The target was an N-acetyltransferase domain-containing protein from Roseivirga, with this sequence: MESRLKSDDLGGEFQVWEGEAKVAYMMFSKPFADRIIIQHTQVDQSQKGKGLGKLLFDQMIDYATKNGLLVVPRCNFTQRMFEKYPEYRGLL

The starting binder was a nanobody, numbered here sequentially along its chain: QVQLVESGGGLVQVGGSLRLSCVVSGSVAGSNRIGWYRQAPGKRREMVADINELGVARYAGSVKGRFTISRDNAKKTSYLQMNNVKPEDTGVYYCRLNGDNIYWGQGTQVTVSS

Structure prediction before any mutation:
Amino acid sequence: MESRLKSDDLGGEFQVWEGEAKVAYMMFSKPFADRIIIQHTQVDQSQKGKGLGKLLFDQMIDYATKNGLLVVPRCNFTQRMFEKYPEYRGLL
Amino acid sequence: QVQLVESGGGLVQVGGSLRLSCVVSGSVAGSNRIGWYRQAPGKRREMVADINELGVARYAGSVKGRFTISRDNAKKTSYLQMNNVKPEDTGVYYCRLNGDNIYWGQGTQVTVSS
């Protein structure tokens, strides 16, 4: 499993790869300089139960923290993760 | 090497229609998302629409109900159908692919005139 971030100034994806297959991703946009909007999280059905959603969430939290960005969670998975892990709500 | 080539731009009258195409050449590993972005003079490039390999599309609010994005995976082509165009739709339209990397086309000019 390999984590990647593919993004430019308009947004991108946090990704998880197994070989040449992208097995999970979290898509975001950057319409403003101070925040990212998390719009969709996808995990391949064959990979469910392996914690890939949490891996994407942790990658996103690290990125936002290191870059001084606020997070607007517009997908259900990300909203639930902020409810489950209240220590990160300061990024909202 | 991966290249994106847009076509179909041009002059269109207010209320008219235009169809843009983006052809992807080369090999992109894994799943990807193709989108259309536009840039008016003096403005930031903004998302218009995008679509994943399963055909699930998203639209900017300013084009929702007027534009339709689609893709043909066998032809490695994305289409943007622009209906009921408005003067604010004028700009350079760029194809963007996010997959194993981010790739951009050179753009195609759309000019909406009365």

All the structures and binding effects that follow were predicted by computation, and none was measured.

The first mutant was G99->S, in the binder's CDR3, where the glycine backbone hydrogen-bonded to target Q15. With this change, the predicted hold on the target loosened sharply. No reliable bound pose emerged, perhaps because the loop needed glycine's small size or flexibility. The starting design remained the parent, meaning the best design so far.

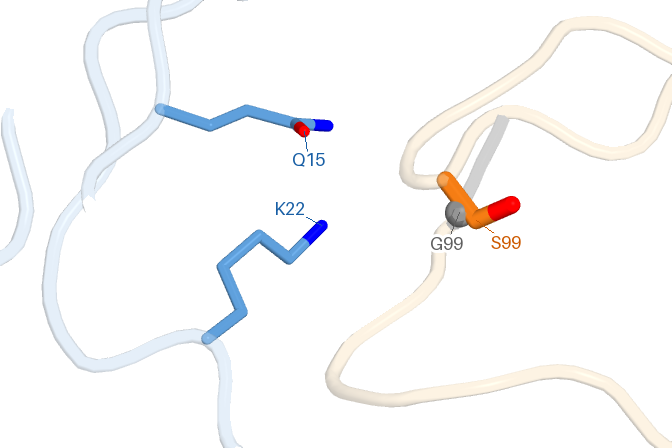
G99->S laid onto the parent's pose near target Q15 and K22, with the old side chain gray, the new one orange and target residues blue. Only one of the repeated predictions is pictured each time, with dashes for its possible hydrogen bonds; only those that persist from model to model count as bonds in the text.

Next door, D100->M replaced a CDR3 aspartate that rested against target W17. The computed verdict was a large loss. Methionine often suits a tryptophan neighbor, but this mutant had no dependable placement on the target, and so no contacts to explain the result.

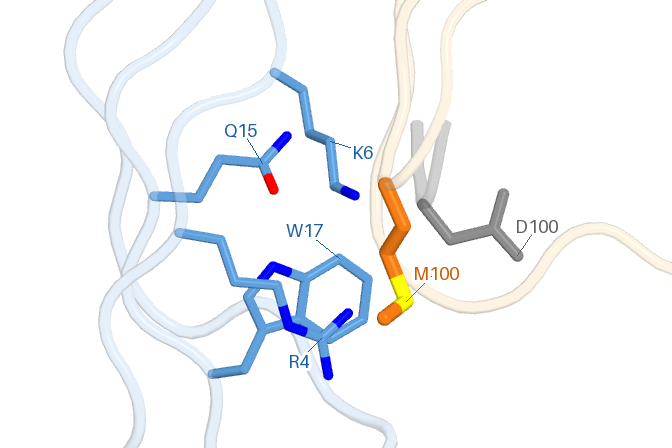
D100->M laid onto the parent's pose, with target K6, Q15 and W17.

D100->R reversed the charge of that same residue beside target W17. This mutant was predicted to engage the target far less strongly than the parent did. Its pose was also uncertain. Since both replacements were long, size may have been the shared difficulty.

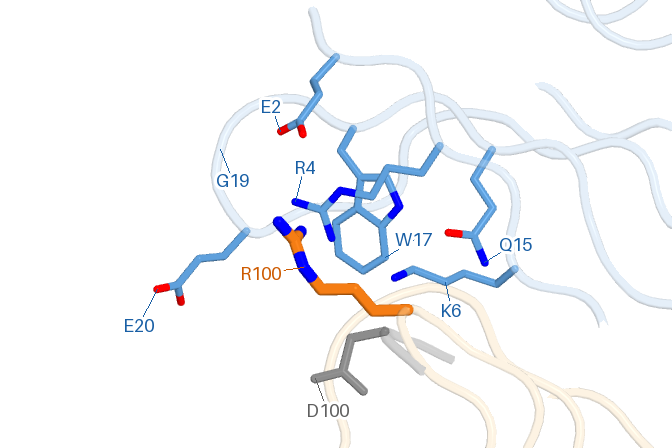
D100->R laid onto the parent's pose, with target R4, K6 and W17.

G99->V put a branched side chain where the binder's backbone met target Q15. The binder bearing it was expected to stick far worse than the parent. It found no convincing pose, and with serine and valine both failing, the position seemed to have little tolerance for a side chain.

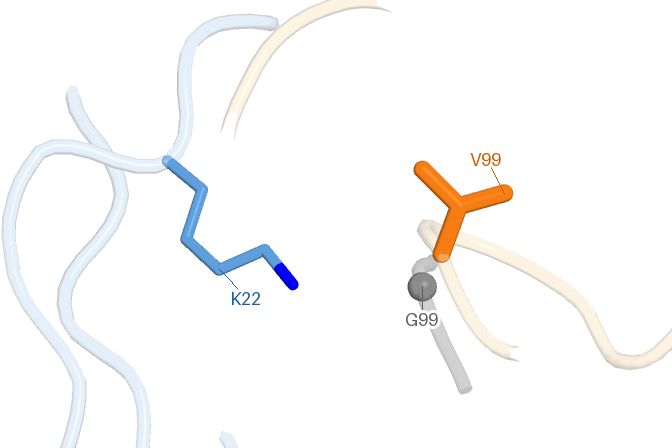
G99->V beside target K22.

In CDR1, R33->V shortened an arginine that lay against target M27. Once this change was made, the modelled grip was far tighter than the parent's. The valine touched both Y25 and M27 of the target. Binder S31 and N98 gained hydrogen bonds to target K22, and binder N52 gained one to Y25, while binder I102 left target K6. A compact, nonpolar side chain probably suited this tyrosine and methionine patch and let the neighboring loops settle. This mutant became the parent.

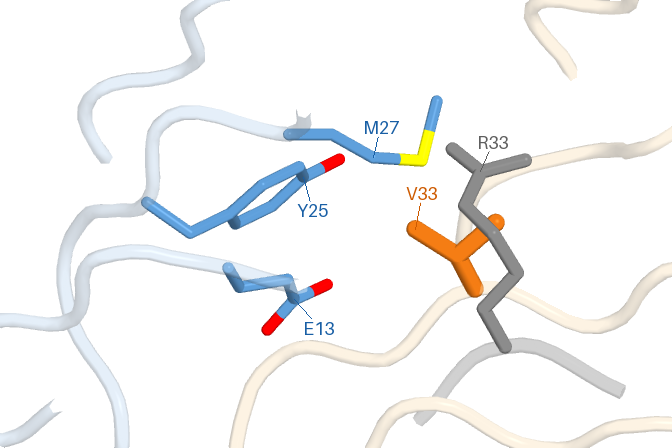
R33->V with target E13, Y25 and M27.

I102->V trimmed one carbon from a CDR3 residue lying on target strand residues S7 and D8. With that change, the predicted hold loosened. Valine still reached S7 but no longer D8, and the contacts of binder Y37 with target L10 and binder N101 with target K6 were lost too. Binder R58 picked up target H40, which apparently did not make up for the poorer fit.

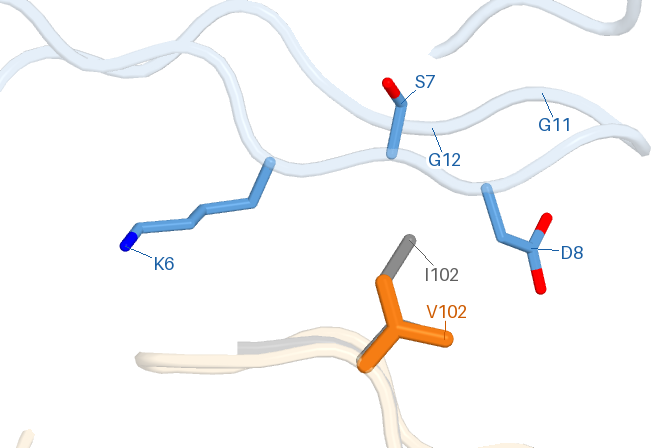
I102->V with target K6, S7 and D8.

In CDR2, R58->F replaced an arginine that leaned on target Q39 and hydrogen-bonded to it. The computed verdict was a gain. The ring lay against target Q39 and R74, binder D50 formed hydrogen bonds to target Q39 and H40, and binder V33 reached H40, although some contacts with target E13, K22 and Y25 lapsed. Removing a positive charge near R74 may have helped. F58 joined V33 in the parent.

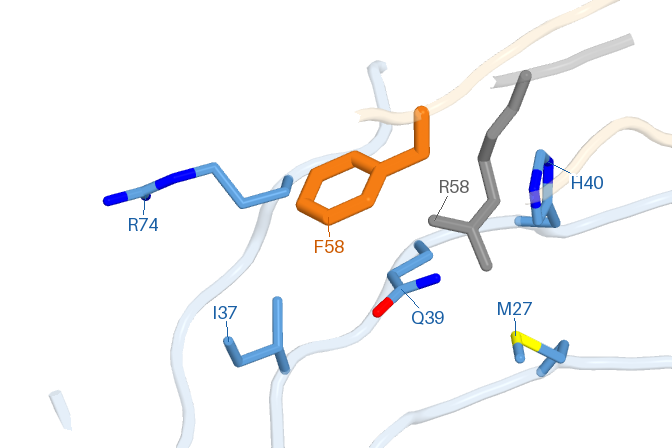
R58->F with target I37, Q39, H40 and R74.

D100->A cut the aspartate on target W17 back to a methyl group. This mutant was predicted to engage about as strongly as the parent did. Alanine still touched W17 and its backbone hydrogen-bonded to target K6, though binder A29 lost its own contact with W17. In this parent, at least, the negative charge looked dispensable, which fitted the idea that methionine and arginine had been too long. The parent kept D100.

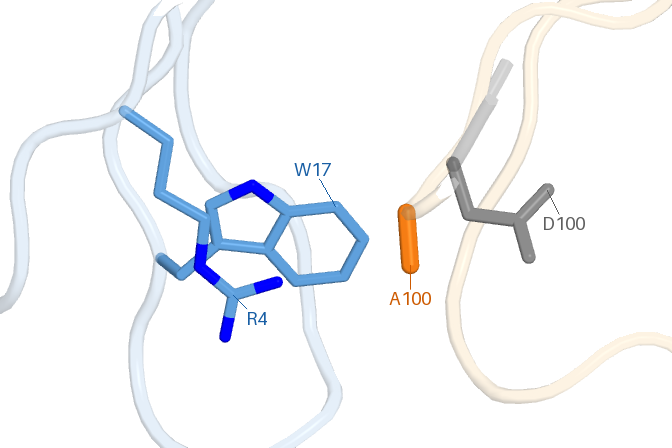
D100->A with target R4 and W17.

N52->G removed a CDR2 side chain that only grazed target Y25, H40 and Q42. The resulting binder was expected to stick worse than the parent. Glycine brushed Y25 alone, while new contacts appeared elsewhere with target M27 and K22, so the contacts did not readily explain the loss. Glycine may have left the loop too flexible.

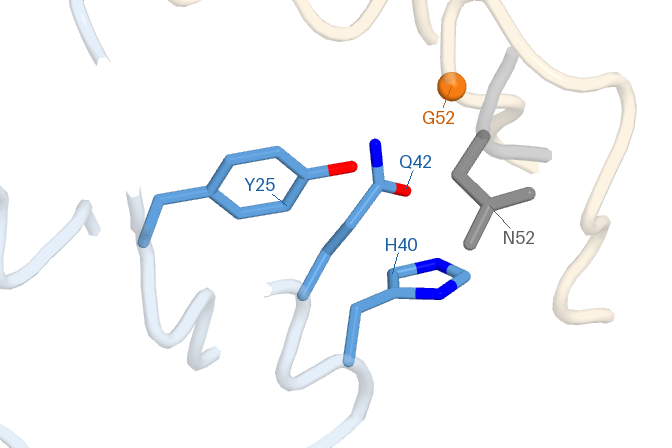
N52->G with target Y25, H40 and Q42.

I102->L moved the branch point of the side chain resting on target S7 and D8. Once it was made, the modelled grip was looser than the parent's. Leucine touched the same residues, but the binder shifted, gaining contacts with target E20 and P31 while its A29 left target W17 and its V33 left target H40. Since leucine and isoleucine are the same size, shape was the likely issue.

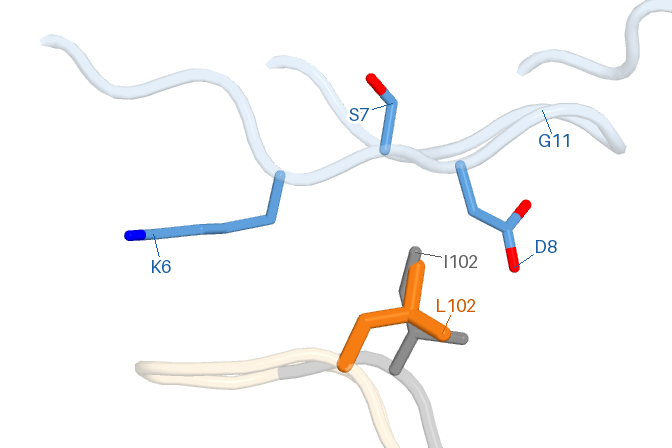
I102->L with target K6, S7 and D8.

F58->L exchanged the ring against target Q39 and R74 for an aliphatic side chain. With this change, the predicted hold was essentially unchanged. Leucine kept both contacts, and the backbone of binder Y59 hydrogen-bonded to R74. An aromatic ring therefore seemed optional, though F58 stayed in the parent.

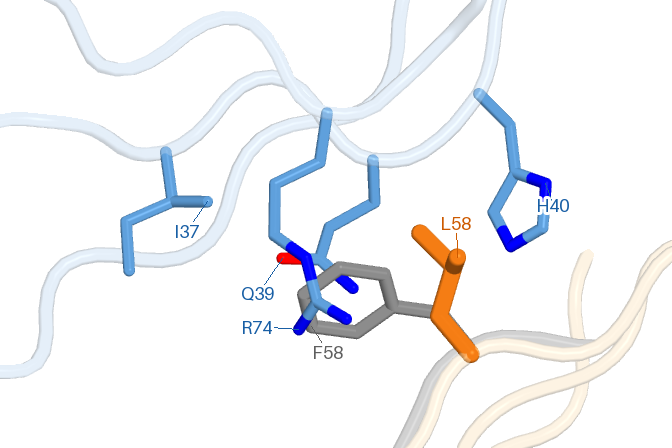
F58->L with target I37, Q39 and R74.

I102->P introduced proline at the CDR3 position covering target S7 and D8. The computed verdict was a large loss, with no trustworthy pose. Proline restricts the backbone and lacks an amide hydrogen, so it may have distorted the end of the loop as well as removing isoleucine's fit.

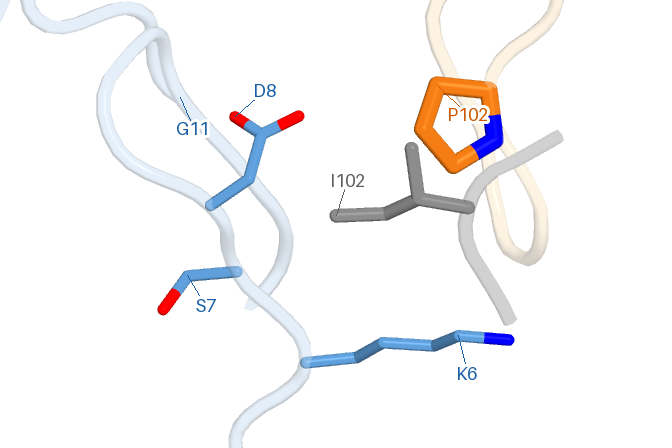
I102->P with target S7, D8 and G11.

Also in CDR3, R96->Y replaced an arginine that formed a salt bridge with target D8 and a hydrogen bond to the backbone of target G11. This mutant was predicted to engage far less strongly than the parent did. It could not be placed reliably. Tyrosine carries no positive charge, and losing the pairing with D8 plausibly removed an anchor.

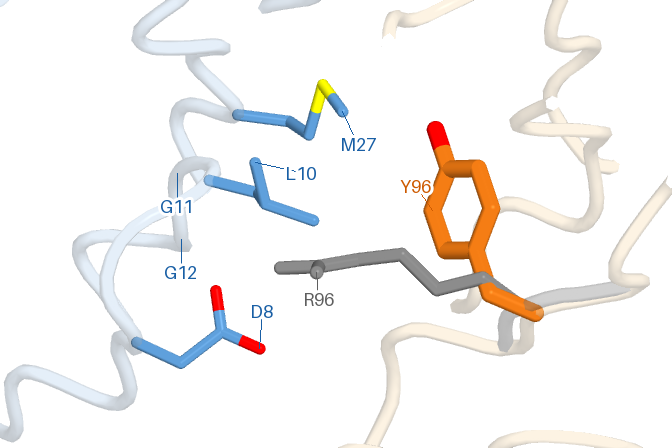
R96->Y laid onto the parent's pose, with target D8, L10 and G11.

D50->H altered the CDR2 aspartate that hydrogen-bonded to target Q39 and H40. The binder bearing histidine was expected to stick far worse than the parent. Both bonds disappeared, and the new ring lay against target M27. Despite some fresh contacts elsewhere, binder V33 lost target H40 and binder F58 lost target R74. The bulkier ring probably could not reproduce the carboxylate's hydrogen-bond geometry.

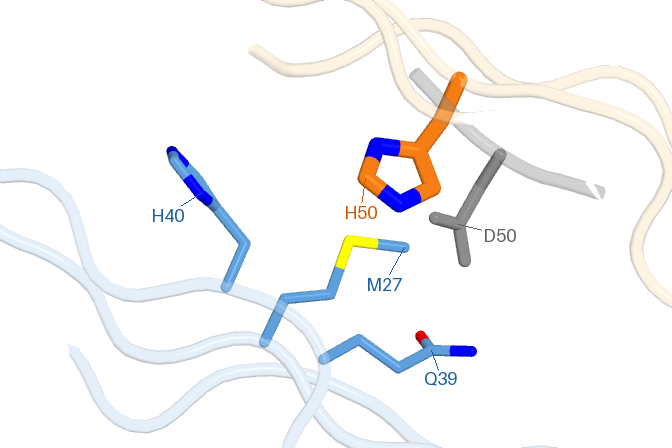
D50->H with target M27, Q39 and H40.

F58->Q put a polar, uncharged side chain in place of the ring on target Q39 and R74. After this change, the modelled grip was about as tight as the parent's. Glutamine lay against both residues and hydrogen-bonded to their backbones. That suggested the earlier gain owed more to removing arginine than to adding hydrophobic surface. The parent again kept F58.

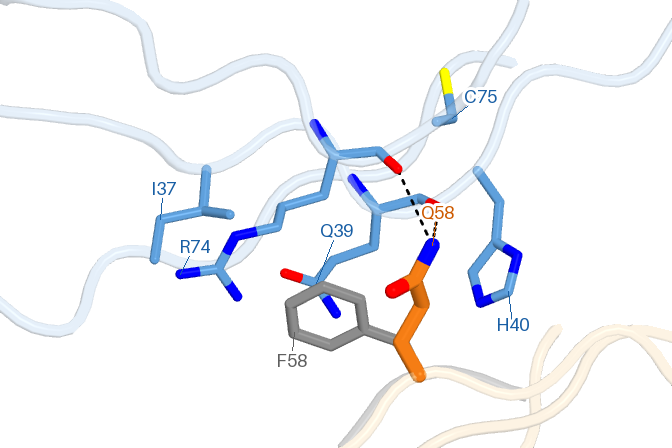
F58->Q with target Q39, H40 and R74.

D50->E lengthened the binder's partner for target Q39 and H40 by one carbon, preserving its charge. With it, the predicted hold loosened greatly. Glutamate made only glancing contact with Q39 and neither hydrogen bond, and once more binder V33 and F58 lost target H40 and R74, respectively. Charge alone was apparently insufficient without aspartate's shorter reach.

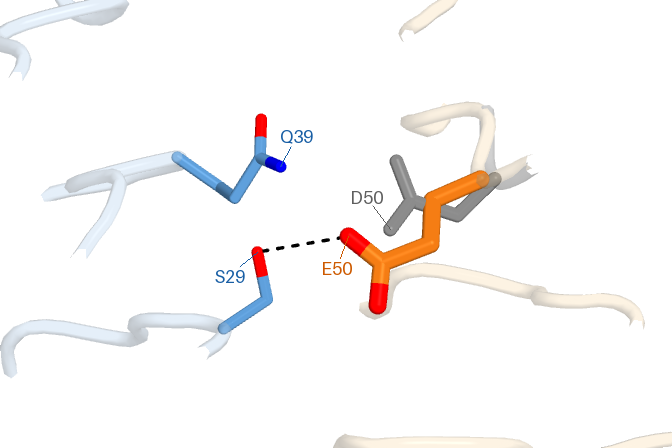
D50->E with target S29 and Q39, the parent laid onto the mutant's pose.

In CDR1, G30->V added a side chain to a glycine that just skimmed target K22. The computed verdict was a gain. Valine itself made no consistent contact with the target. Instead, binder S31 hydrogen-bonded to the backbone of K22, and binder N52 and E53 engaged target Y25, while binder A29 left target W17. The benefit was probably indirect, with valine favoring a loop shape that positioned other residues well. This mutant became the parent.

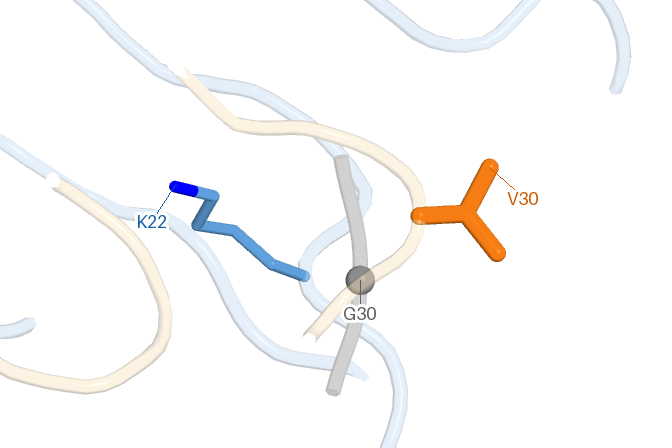
G30->V beside target K22.

S31->D changed the adjacent CDR1 serine, which hydrogen-bonded with target K22 and rested on target Y25. This mutant was predicted to engage about as strongly as the parent did. It kept its backbone bond to K22 and its contact with Y25, but brought a negative charge near target D44. Binder L54 reached target Q42, while binder N98 lost its bond to K22. These effects may have cancelled, and S31 stayed.

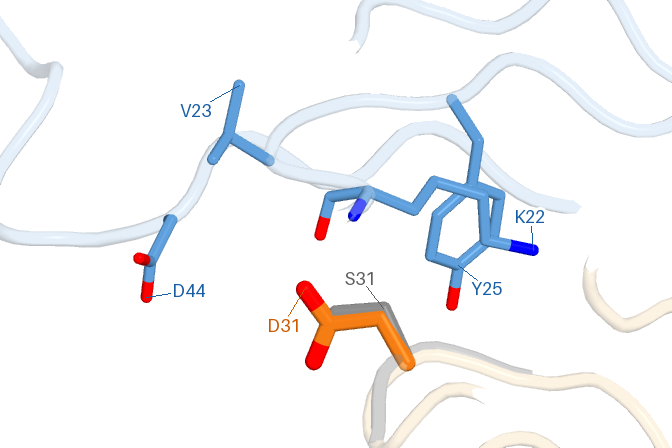
S31->D with target K22, Y25 and D44.

F58->Y added a hydroxyl to the ring against target Q39 and R74. The binder bearing it was expected to stick about as well as the parent. Tyrosine made the same contacts without a new hydrogen bond, so the hydroxyl seemed to add little, and the change was not carried forward.

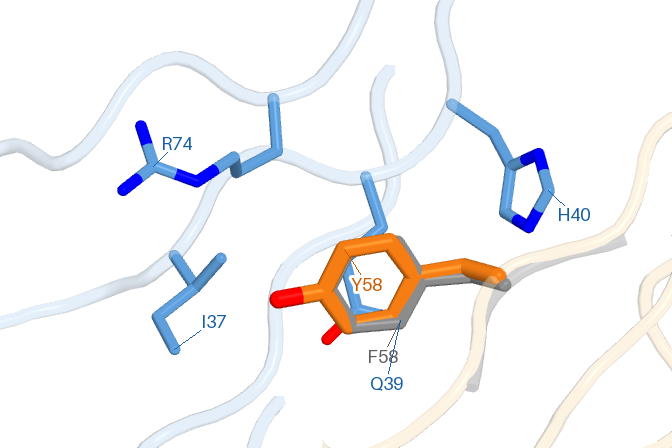
F58->Y with target I37, Q39 and R74.

The best design overall carried G30->V, R33->V and R58->F. It had a confidently modelled interface and was predicted to bind far better than the starting nanobody. Its sequence was: QVQLVESGGGLVQVGGSLRLSCVVSGSVAVSNVIGWYRQAPGKRREMVADINELGVAFYAGSVKGRFTISRDNAKKTSYLQMNNVKPEDTGVYYCRLNGDNIYWGQGTQVTVSS

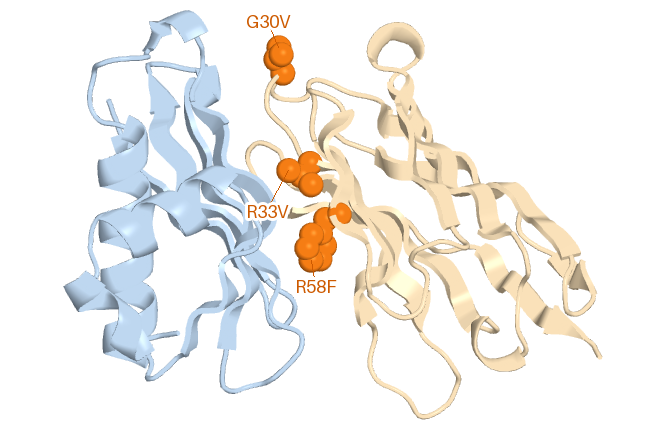
The whole final complex, with the target pale blue, the binder pale orange and the side chains changed from the start as orange spheres.

So what did this target want from a binder? In CDR3, the predictions favored R96 to pair with target D8, glycine at 99 for backbone bonds to target Q15 and K22, and isoleucine at 102 to fit over target S7 and D8. Binder position 100, against target W17, accepted a short side chain, either aspartate or alanine. The binder's framework residues Y37, R45 and W104 gathered around target L10, though their importance went untested.

In the other loops, the predictions favored a compact, nonpolar valine at 33 against target Y25, M27 and H40, and aspartate at 50 to hydrogen-bond with target Q39 and H40. Binder position 58, beside target R74, did about equally well with each uncharged side chain tried. Valine at 30 and asparagine at 52 were both preferred to glycine, possibly because they steadied their loops.

The predictions argued against arginine at binder positions 33 and 58, long side chains at 100, and replacing R96 or G99. They also warned against trusting conservative swaps at 50 and 102, where one carbon added, removed or moved was enough to weaken the modelled binding.